# Reading a minibinder interface on a Bacteroidota sulfotransferase

A tyrosine sits on a loop of the target, between a histidine and the start of a helix, offering a broad aromatic face tipped with a hydroxyl. It belongs to a sulfotransferase family protein from Bacteroidota, possibly a single domain of it, paired here with a 93-residue minibinder. Every structure and binding effect below is computed, and none is measured.

Target: MLISHTKKFIFIHNYKVAGTSIRTGLRNYNSKSPIKSSLGTKLGMLIGKYPKIFSSQFDGHIRAKDLKAKLPAEVFESYFKFGFVRNPWDWQVSLYEFMLKDKDHYQHEFIKNLGSFEKYLAWRIEKELRFQKDFFYDGDQLLVDYVGKLETLNEDMEAIATKLNIKIEVPHLKKSRDNKKFLHYYTPETVALVADAFKKDIEAFGYTVPEI

Starting binder: MKISEENKEQLRKLTFQFMNENGADASTVAGLLEFLKEKGAAHLVKYVSAFPEPFERMIERARLGNSGFSPSGSYSSDDDARSFAKFFDYPFR

The predicted pose of the binder on its target:
Amino acid sequence: MLISHTKKFIFIHNYKVAGTSIRTGLRNYNSKSPIKSSLGTKLGMLIGKYPKIFSSQFDGHIRAKDLKAKLPAEVFESYFKFGFVRNPWDWQVSLYEFMLKDKDHYQHEFIKNLGSFEKYLAWRIEKELRFQKDFFYDGDQLLVDYVGKLETLNEDMEAIATKLNIKIEVPHLKKSRDNKKFLHYYTPETVALVADAFKKDIEAFGYTVPEI
Amino acid sequence: MKISEENKEQLRKLTFQFMNENGADASTVAGLLEFLKEKGAAHLVKYVSAFPEPFERMIERARLGNSGFSPSGSYSSDDDARSFAKFFDYPFR
Repeated sequence: MLISHTKKFIFIHNYKVAGTSIRTGLRNYNSKSPIKSSLGTKLGMLIGKYPKIFSSQFDGHIRAKDLKAKLPAEVFESYFKFGFVRNPWDWQVSLYEFMLKDKDHYQHEFIKNLGSFEKYLAWRIEKELRFQKDFFYDGDQLLVDYVGKLETLNEDMEAIATKLNIKIEVPHLKKSRDNKKFLHYYTPETVALVADAFKKDIEAFGYTVPEI
Repeated sequence: MKISEENKEQLRKLTFQFMNENGADASTVAGLLEFLKEKGAAHLVKYVSAFPEPFERMIERARLGNSGFSPSGSYSSDDDARSFAKFFDYPFR
């Protein structure tokens, strides 16, 4: 999560959607402690122009509904709120590969010992089903103003930057639509498993079932 | 209460095994205590029973979606919950 009082926005950081790159591009607008803030921001806080609310006070992956409960209503309601989602099939592969790569992840050995992506999906669906929708919704109520997609990151960030009247330098991401490399993890059966289990995300964000 | 490094490591491994096998949504401290007994680790029960709150918080964080997603790219300066060893050191200092 990143909050800016100078530009009045909140970034909700979902997992595996280039959130570190997005935070880096927004870092000059970030609300930090007064010691770490620019002189202009320090002065604004001292004279009561800006709330004494800092991004570091919250879980980095805090959900919009939990952030709403922790912020003054005027701040949450009046600030432009946005975040990003990822193709649900690609998101599963990204999570799986990260857990396999990060030997310090507490589930690393468990996921490695499952032995296949198909067994990973079965475990995720049965035991730890999670939705990207939950970052941005309270039930069926959307709590944010804009949900971008990793697949169109540059276009979505340009739209957000225009709305906020800011300049954003997101580290150059390869825009190759060869992001379909995730499809070789799937069979028609496992494509259908994700289509069924993650229907909420597919419908909420307008994804389509990939063809393999 | 002091805990040996051997017992810390065994408790860490069995706690993760319990949570992974049950999934975060079905995990409870009471379930962890029974799991420890079933695994022949009854000698670890006292550490969980004496300090249940750290385990309750860890399970609750896992239910909220932090488990299984390991926050690659977490930028909190608080070092929020990256290390299970840090978690265990708090109640046994």

At the start, binder helix 1 lies against target Y106, Q107, F110 and W123. Binder D25 and R61 form salt bridges with target R130 and D59 respectively, and a long loop after helix 4 reaches target Y15, F98 and H105. All mutations are in the binder, and each design is compared with the reference, the best design so far.

## Helix 1 and the long loop

Q: What is the expected binding outcome of E21→Y + S70→Y?

A: Binding is likely impaired. In the reference, E21 on helix 1 grazes target K127, while S70 in the loop rests on target F98 and makes a backbone hydrogen bond with H105. The variant has no reliable pose. A bulky ring may not fit where serine did, but either mutation could be responsible, and neither is kept.

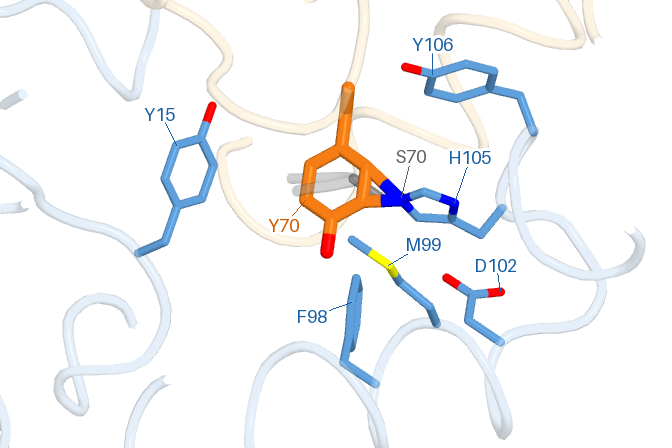
S70→Y near target F98, H105 and Y106, with the old side chain gray, the new one orange and target residues blue. Throughout, dashed lines are the polar contacts of just the one model drawn; the discussion ignores those that don't recur across predictions.

Q: What happens to binding with N20→S?

A: Predicted binding increases. This helix 1 position loses its hydrogen bond to target Q107 but keeps its packing on F110 and its backbone hydrogen bond with W123. Binder M19 now also leans on target Y106. The smaller side chain may let the helix settle more comfortably, outweighing the lost bond. This design becomes the reference.

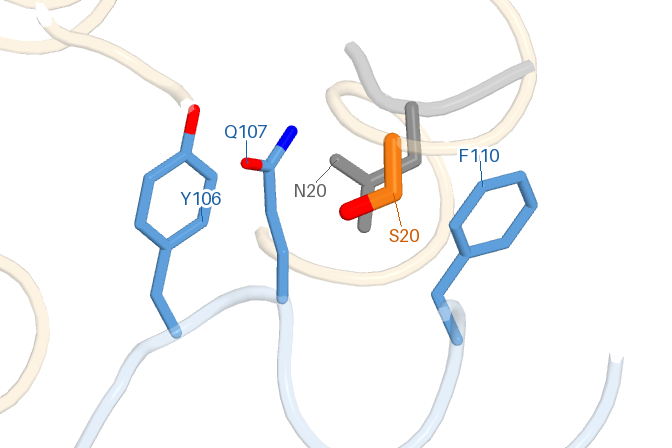
N20→S beside target Y106, Q107 and F110.

Q: If we introduce F16→E + G65→Q, does binding go down?

A: Yes, it is predicted to drop. E16 on helix 1 still meets target Y106, but a carboxylate is probably a poorer partner for that ring than phenylalanine. In the loop, G65 only brushes target R130, whereas Q65 makes a backbone hydrogen bond with Y15. The binder shifts, bringing its N66 against target R130. The two effects cannot be separated, and both mutations are dropped.

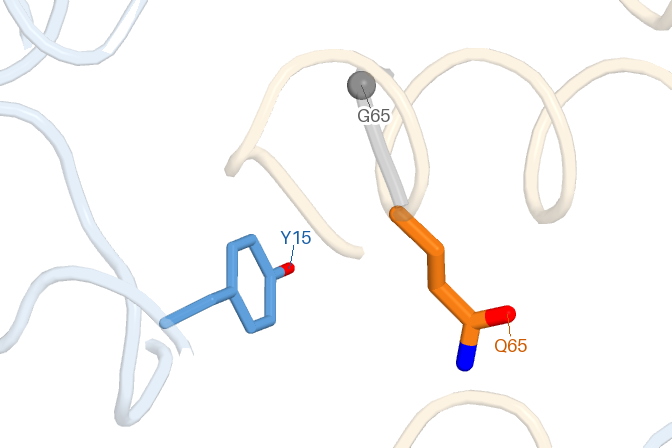
G65→Q near target Y15, with the old binder laid onto the new pose.

## Around target D59 and R130

Q: What is the verdict on D25→K + N66→Y: tighter, looser or the same?

A: Tighter, by prediction. Loop residue 25 gives up its salt bridge with target R130. The lysine lies along that arginine despite their like charges and hydrogen-bonds to the target backbone at L129. N66 hardly reaches target Y15, whereas Y66 packs against D59, H61 and I62. The pose changes, adding backbone hydrogen bonds from binder A62 and R63 to target R130, and from binder L64 to target R63. This reseating of helix 4 may explain the gain, and both mutations carry forward.

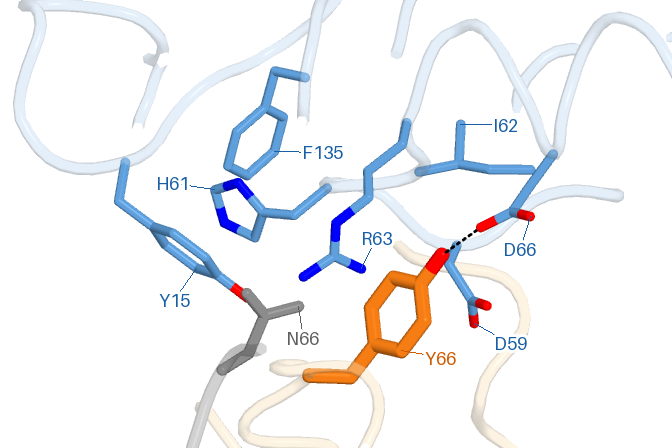
N66→Y among target Y15, D59, H61 and I62.

Q: Is the Y66→F variant a stronger binder than the reference, or a weaker one?

A: A weaker one, as modelled. Without its hydroxyl, the ring leaves target D59, H61 and I62 for Y15, L95, R124 and R130. The binder moves, and the backbone hydrogen bond with target Y15 passes from G65 to F66. Tyrosine's polar tip plausibly suits the partly polar patch around D59, so Y66 stays.

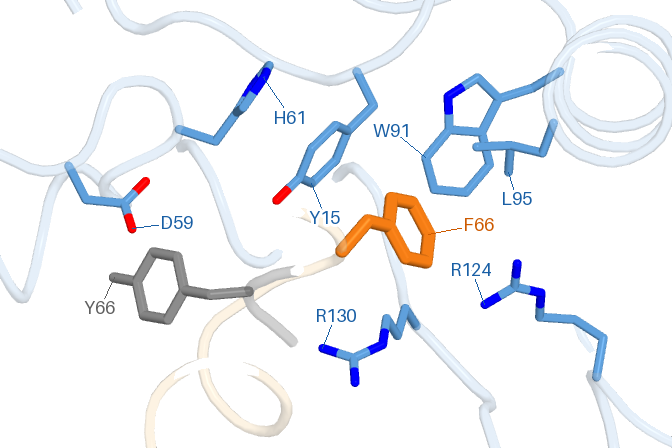
Y66→F with target Y15, D59, H61, L95, R124 and R130.

Q: Does E21→A + G65→L improve complementarity with the target?

A: No, computed binding worsens sharply. In the reference, E21 now lies against target F110, and G65 makes its backbone hydrogen bond with Y15. No dependable pose emerges for the variant. Alanine offers less packing surface, and leucine may hinder a turn that glycine takes easily. Either could matter, and the reference stands.

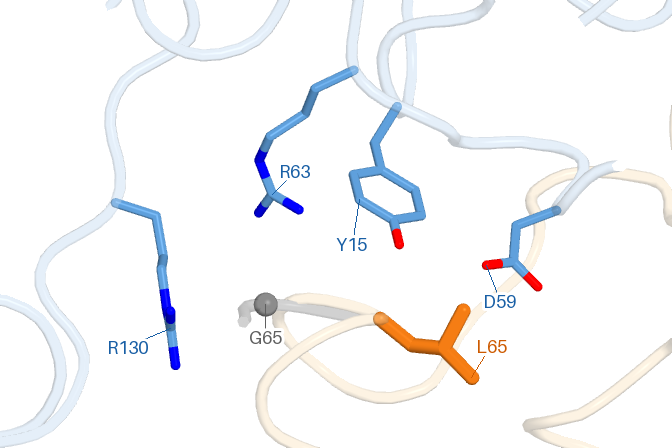
G65→L near target Y15, D59 and R130, with the variant laid onto the earlier design's pose.

Q: What outcome is expected from L64→M + Y66→L?

A: Binding is likely much impaired, and the variant cannot be placed with confidence. L64, at the end of helix 4, has a backbone hydrogen bond with target R63, which methionine could in principle keep. Leucine at 66 offers neither ring nor hydroxyl to target D59, H61 and I62. That fits the phenylalanine result, although M64 may share the blame. Neither is retained.

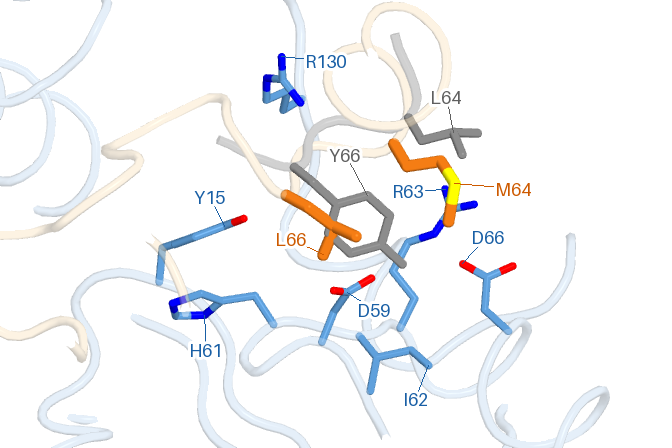
L64→M + Y66→L near target D59, H61, I62 and R63.

Q: Suppose we make K25→N. What happens to binding?

A: Predicted binding stays about level. N25 leaves target L129 and R130 and merely skims K127, while binder Y66 slips off target I62 as the pose adjusts. The lysine's contacts therefore seem dispensable, which suggests that the earlier gain came from Y66 or from removing the aspartate. The reference keeps K25.

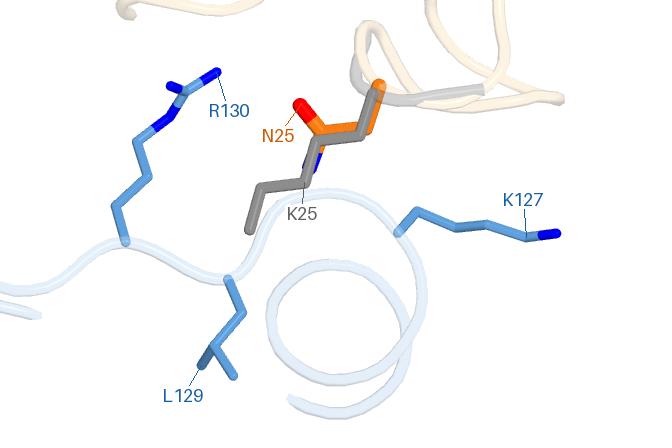
K25→N beside target K127, L129 and R130.

## The long loop and the periphery

Q: Does binding go down with S74→E?

A: No, it is predicted to go up. S74 in the loop scarcely touches target G60, and E74 has no lasting target contact. The pose shifts, but the contacts do not explain the improvement. E74 joins the reference.

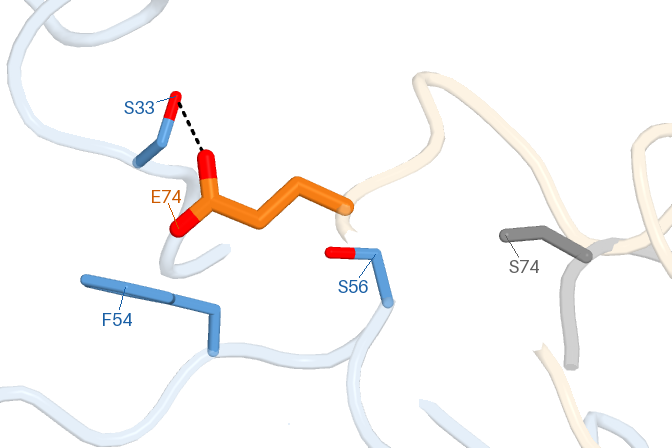
S74→E near target S33, F54 and S56, with the old binder laid onto the new pose.

Q: Is binding tighter, looser or the same with S49→D + S70→P?

A: Much looser, in the model. Position 49 on helix 3 has no steady target contact before or after, and position 70 loses its faint touch on target D59. The binder repositions and its Y66 gains a hydrogen bond to target D66. These contacts do not account for so large a loss, and the pair is set aside.

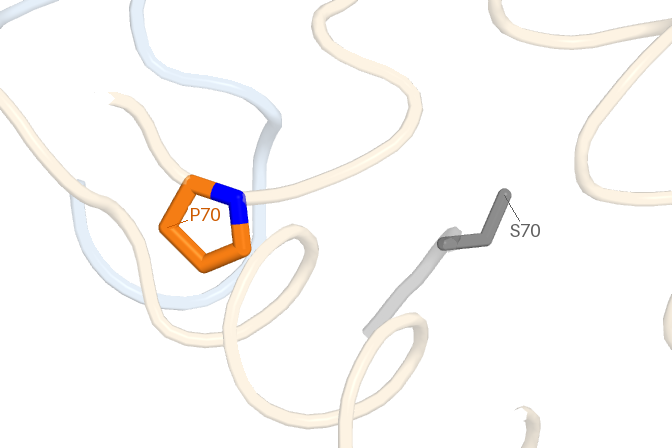
S70→P with the old binder laid onto the new pose and no target residue close enough to draw.

Q: Which describes R12→K + S70→P better, a stronger binder or a weaker one?

A: A stronger one, according to the prediction. Neither arginine nor lysine at 12 on helix 1 holds a target contact, and P70 grazes target D59 as serine does. The pose shifts, and proline may stiffen the loop, but neither mutation can be credited alone. Since P70 is tolerated here, suspicion for the previous loss falls on D49 or its pairing with proline. K12 and P70 both carry forward.

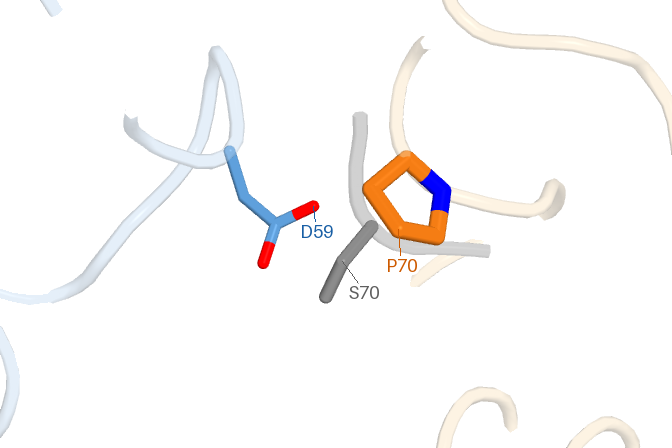
S70→P beside target D59.

Q: Does N22→Y + S77→W give a better fit at the interface?

A: No, modelled binding is far worse. Position 22 on helix 1 only brushes target K127 either way. S77 in the loop has no steady partner, whereas W77 packs on target Y106. The binder shifts, its L64 loses the backbone hydrogen bond with target R63, and its S67 comes off target H105. The added bulk may displace more useful contacts, so the reference is unchanged.

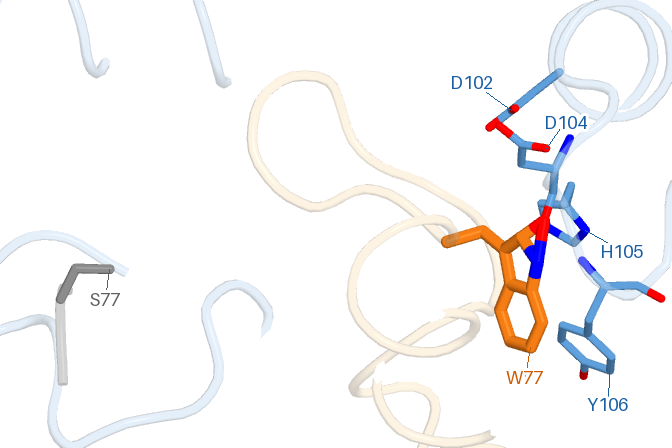
S77→W near target D104, H105 and Y106, with the old binder laid onto the new pose.

## The helices facing target Y106, F110 and D59

Q: How is F16→L expected to bind relative to the reference?

A: Likely far worse. F16 packs on target Y106, and with leucine no trustworthy pose is found. Leucine is hydrophobic too, so the flat aromatic ring appears to matter, in keeping with the earlier design carrying glutamate here. F16 remains.

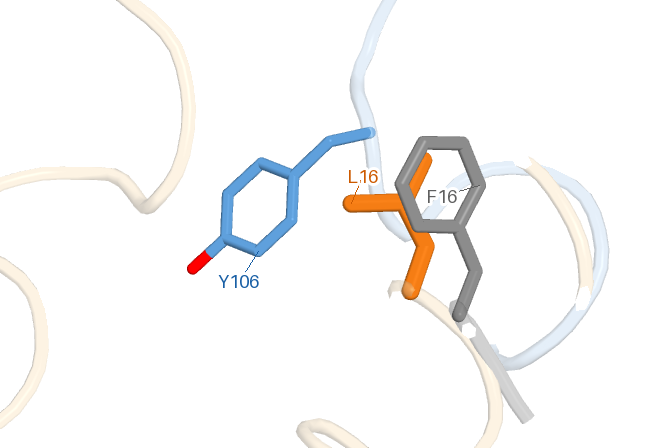
F16→L opposite target Y106.

Q: What becomes of binding with S20→N + G23→R?

A: Predicted binding falls steeply, and the pose becomes uncertain. S20 sits against target F110 with a backbone hydrogen bond to W123, and G23 in the following loop lightly touches target K127 and E128. Restoring asparagine undoes an earlier gain, while arginine may crowd the loop or repel target K127. Their shares are unresolved, and neither is adopted.

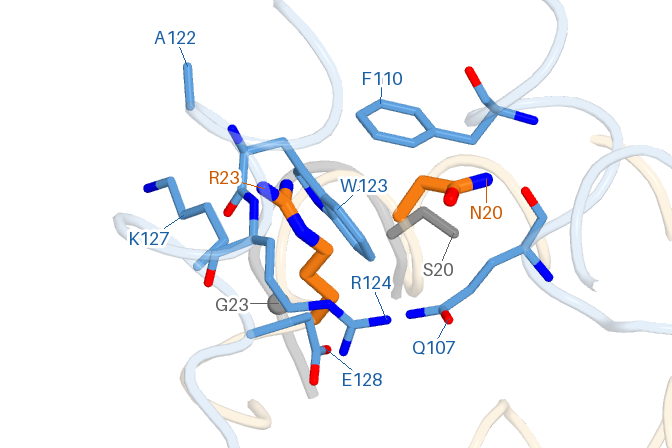
S20→N + G23→R near target F110, W123, K127 and E128, with the variant laid onto the earlier design's pose.

Q: If we make R61→M, does binding fall?

A: Yes, the prediction is that it falls. R61 on helix 4 forms a salt bridge with target D59, whereas M61 barely reaches it and the pose moves. Methionine is long but uncharged, so the charge pair is probably what counts. R61 is kept.

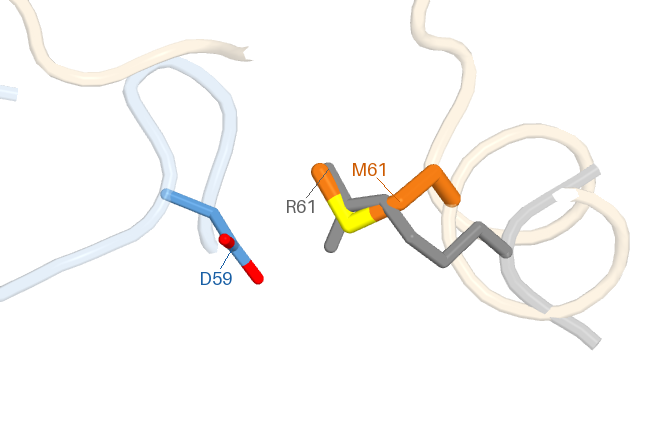
R61→M opposite target D59.

## The whole interface

The best design carries R12→K + N20→S + D25→K + N66→Y + S70→P + S74→E. It is predicted to bind far better than the start, with a confidently modelled interface.

Final binder: MKISEENKEQLKKLTFQFMSENGAKASTVAGLLEFLKEKGAAHLVKYVSAFPEPFERMIERARLGYSGFPPSGEYSSDDDARSFAKFFDYPFR

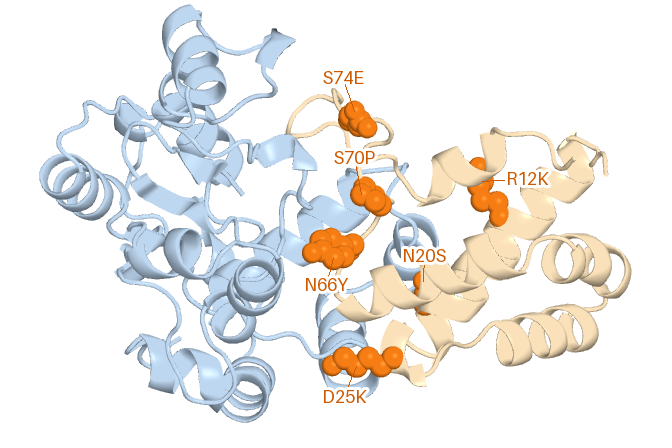
The final complex, with the target pale blue, the binder pale orange and side chains that differ from the start as orange spheres.

The predictions favor an aromatic ring at binder 16 against target Y106, which binder M19, S67 and F84 also touch. They favor a small serine at 20, packing alongside E21 on target F110. Near target D59, they favor a positive charge at binder 61 and tyrosine at 66. Binder residues 62 to 65 supply backbone hydrogen bonds with target R130, R63 and Y15, and glycine looks the safest choice at 65. Position 25 accepts lysine or asparagine, while K12, P70 and E74 belong to improved designs for reasons the contacts leave open.

The predictions argue against losing the ring at 16, the charge at 61 or the hydroxyl at 66. Less certainly, because these mutations come in pairs, they disfavor aspartate at 49 and large side chains at 22, 23, 65, 70 and 77.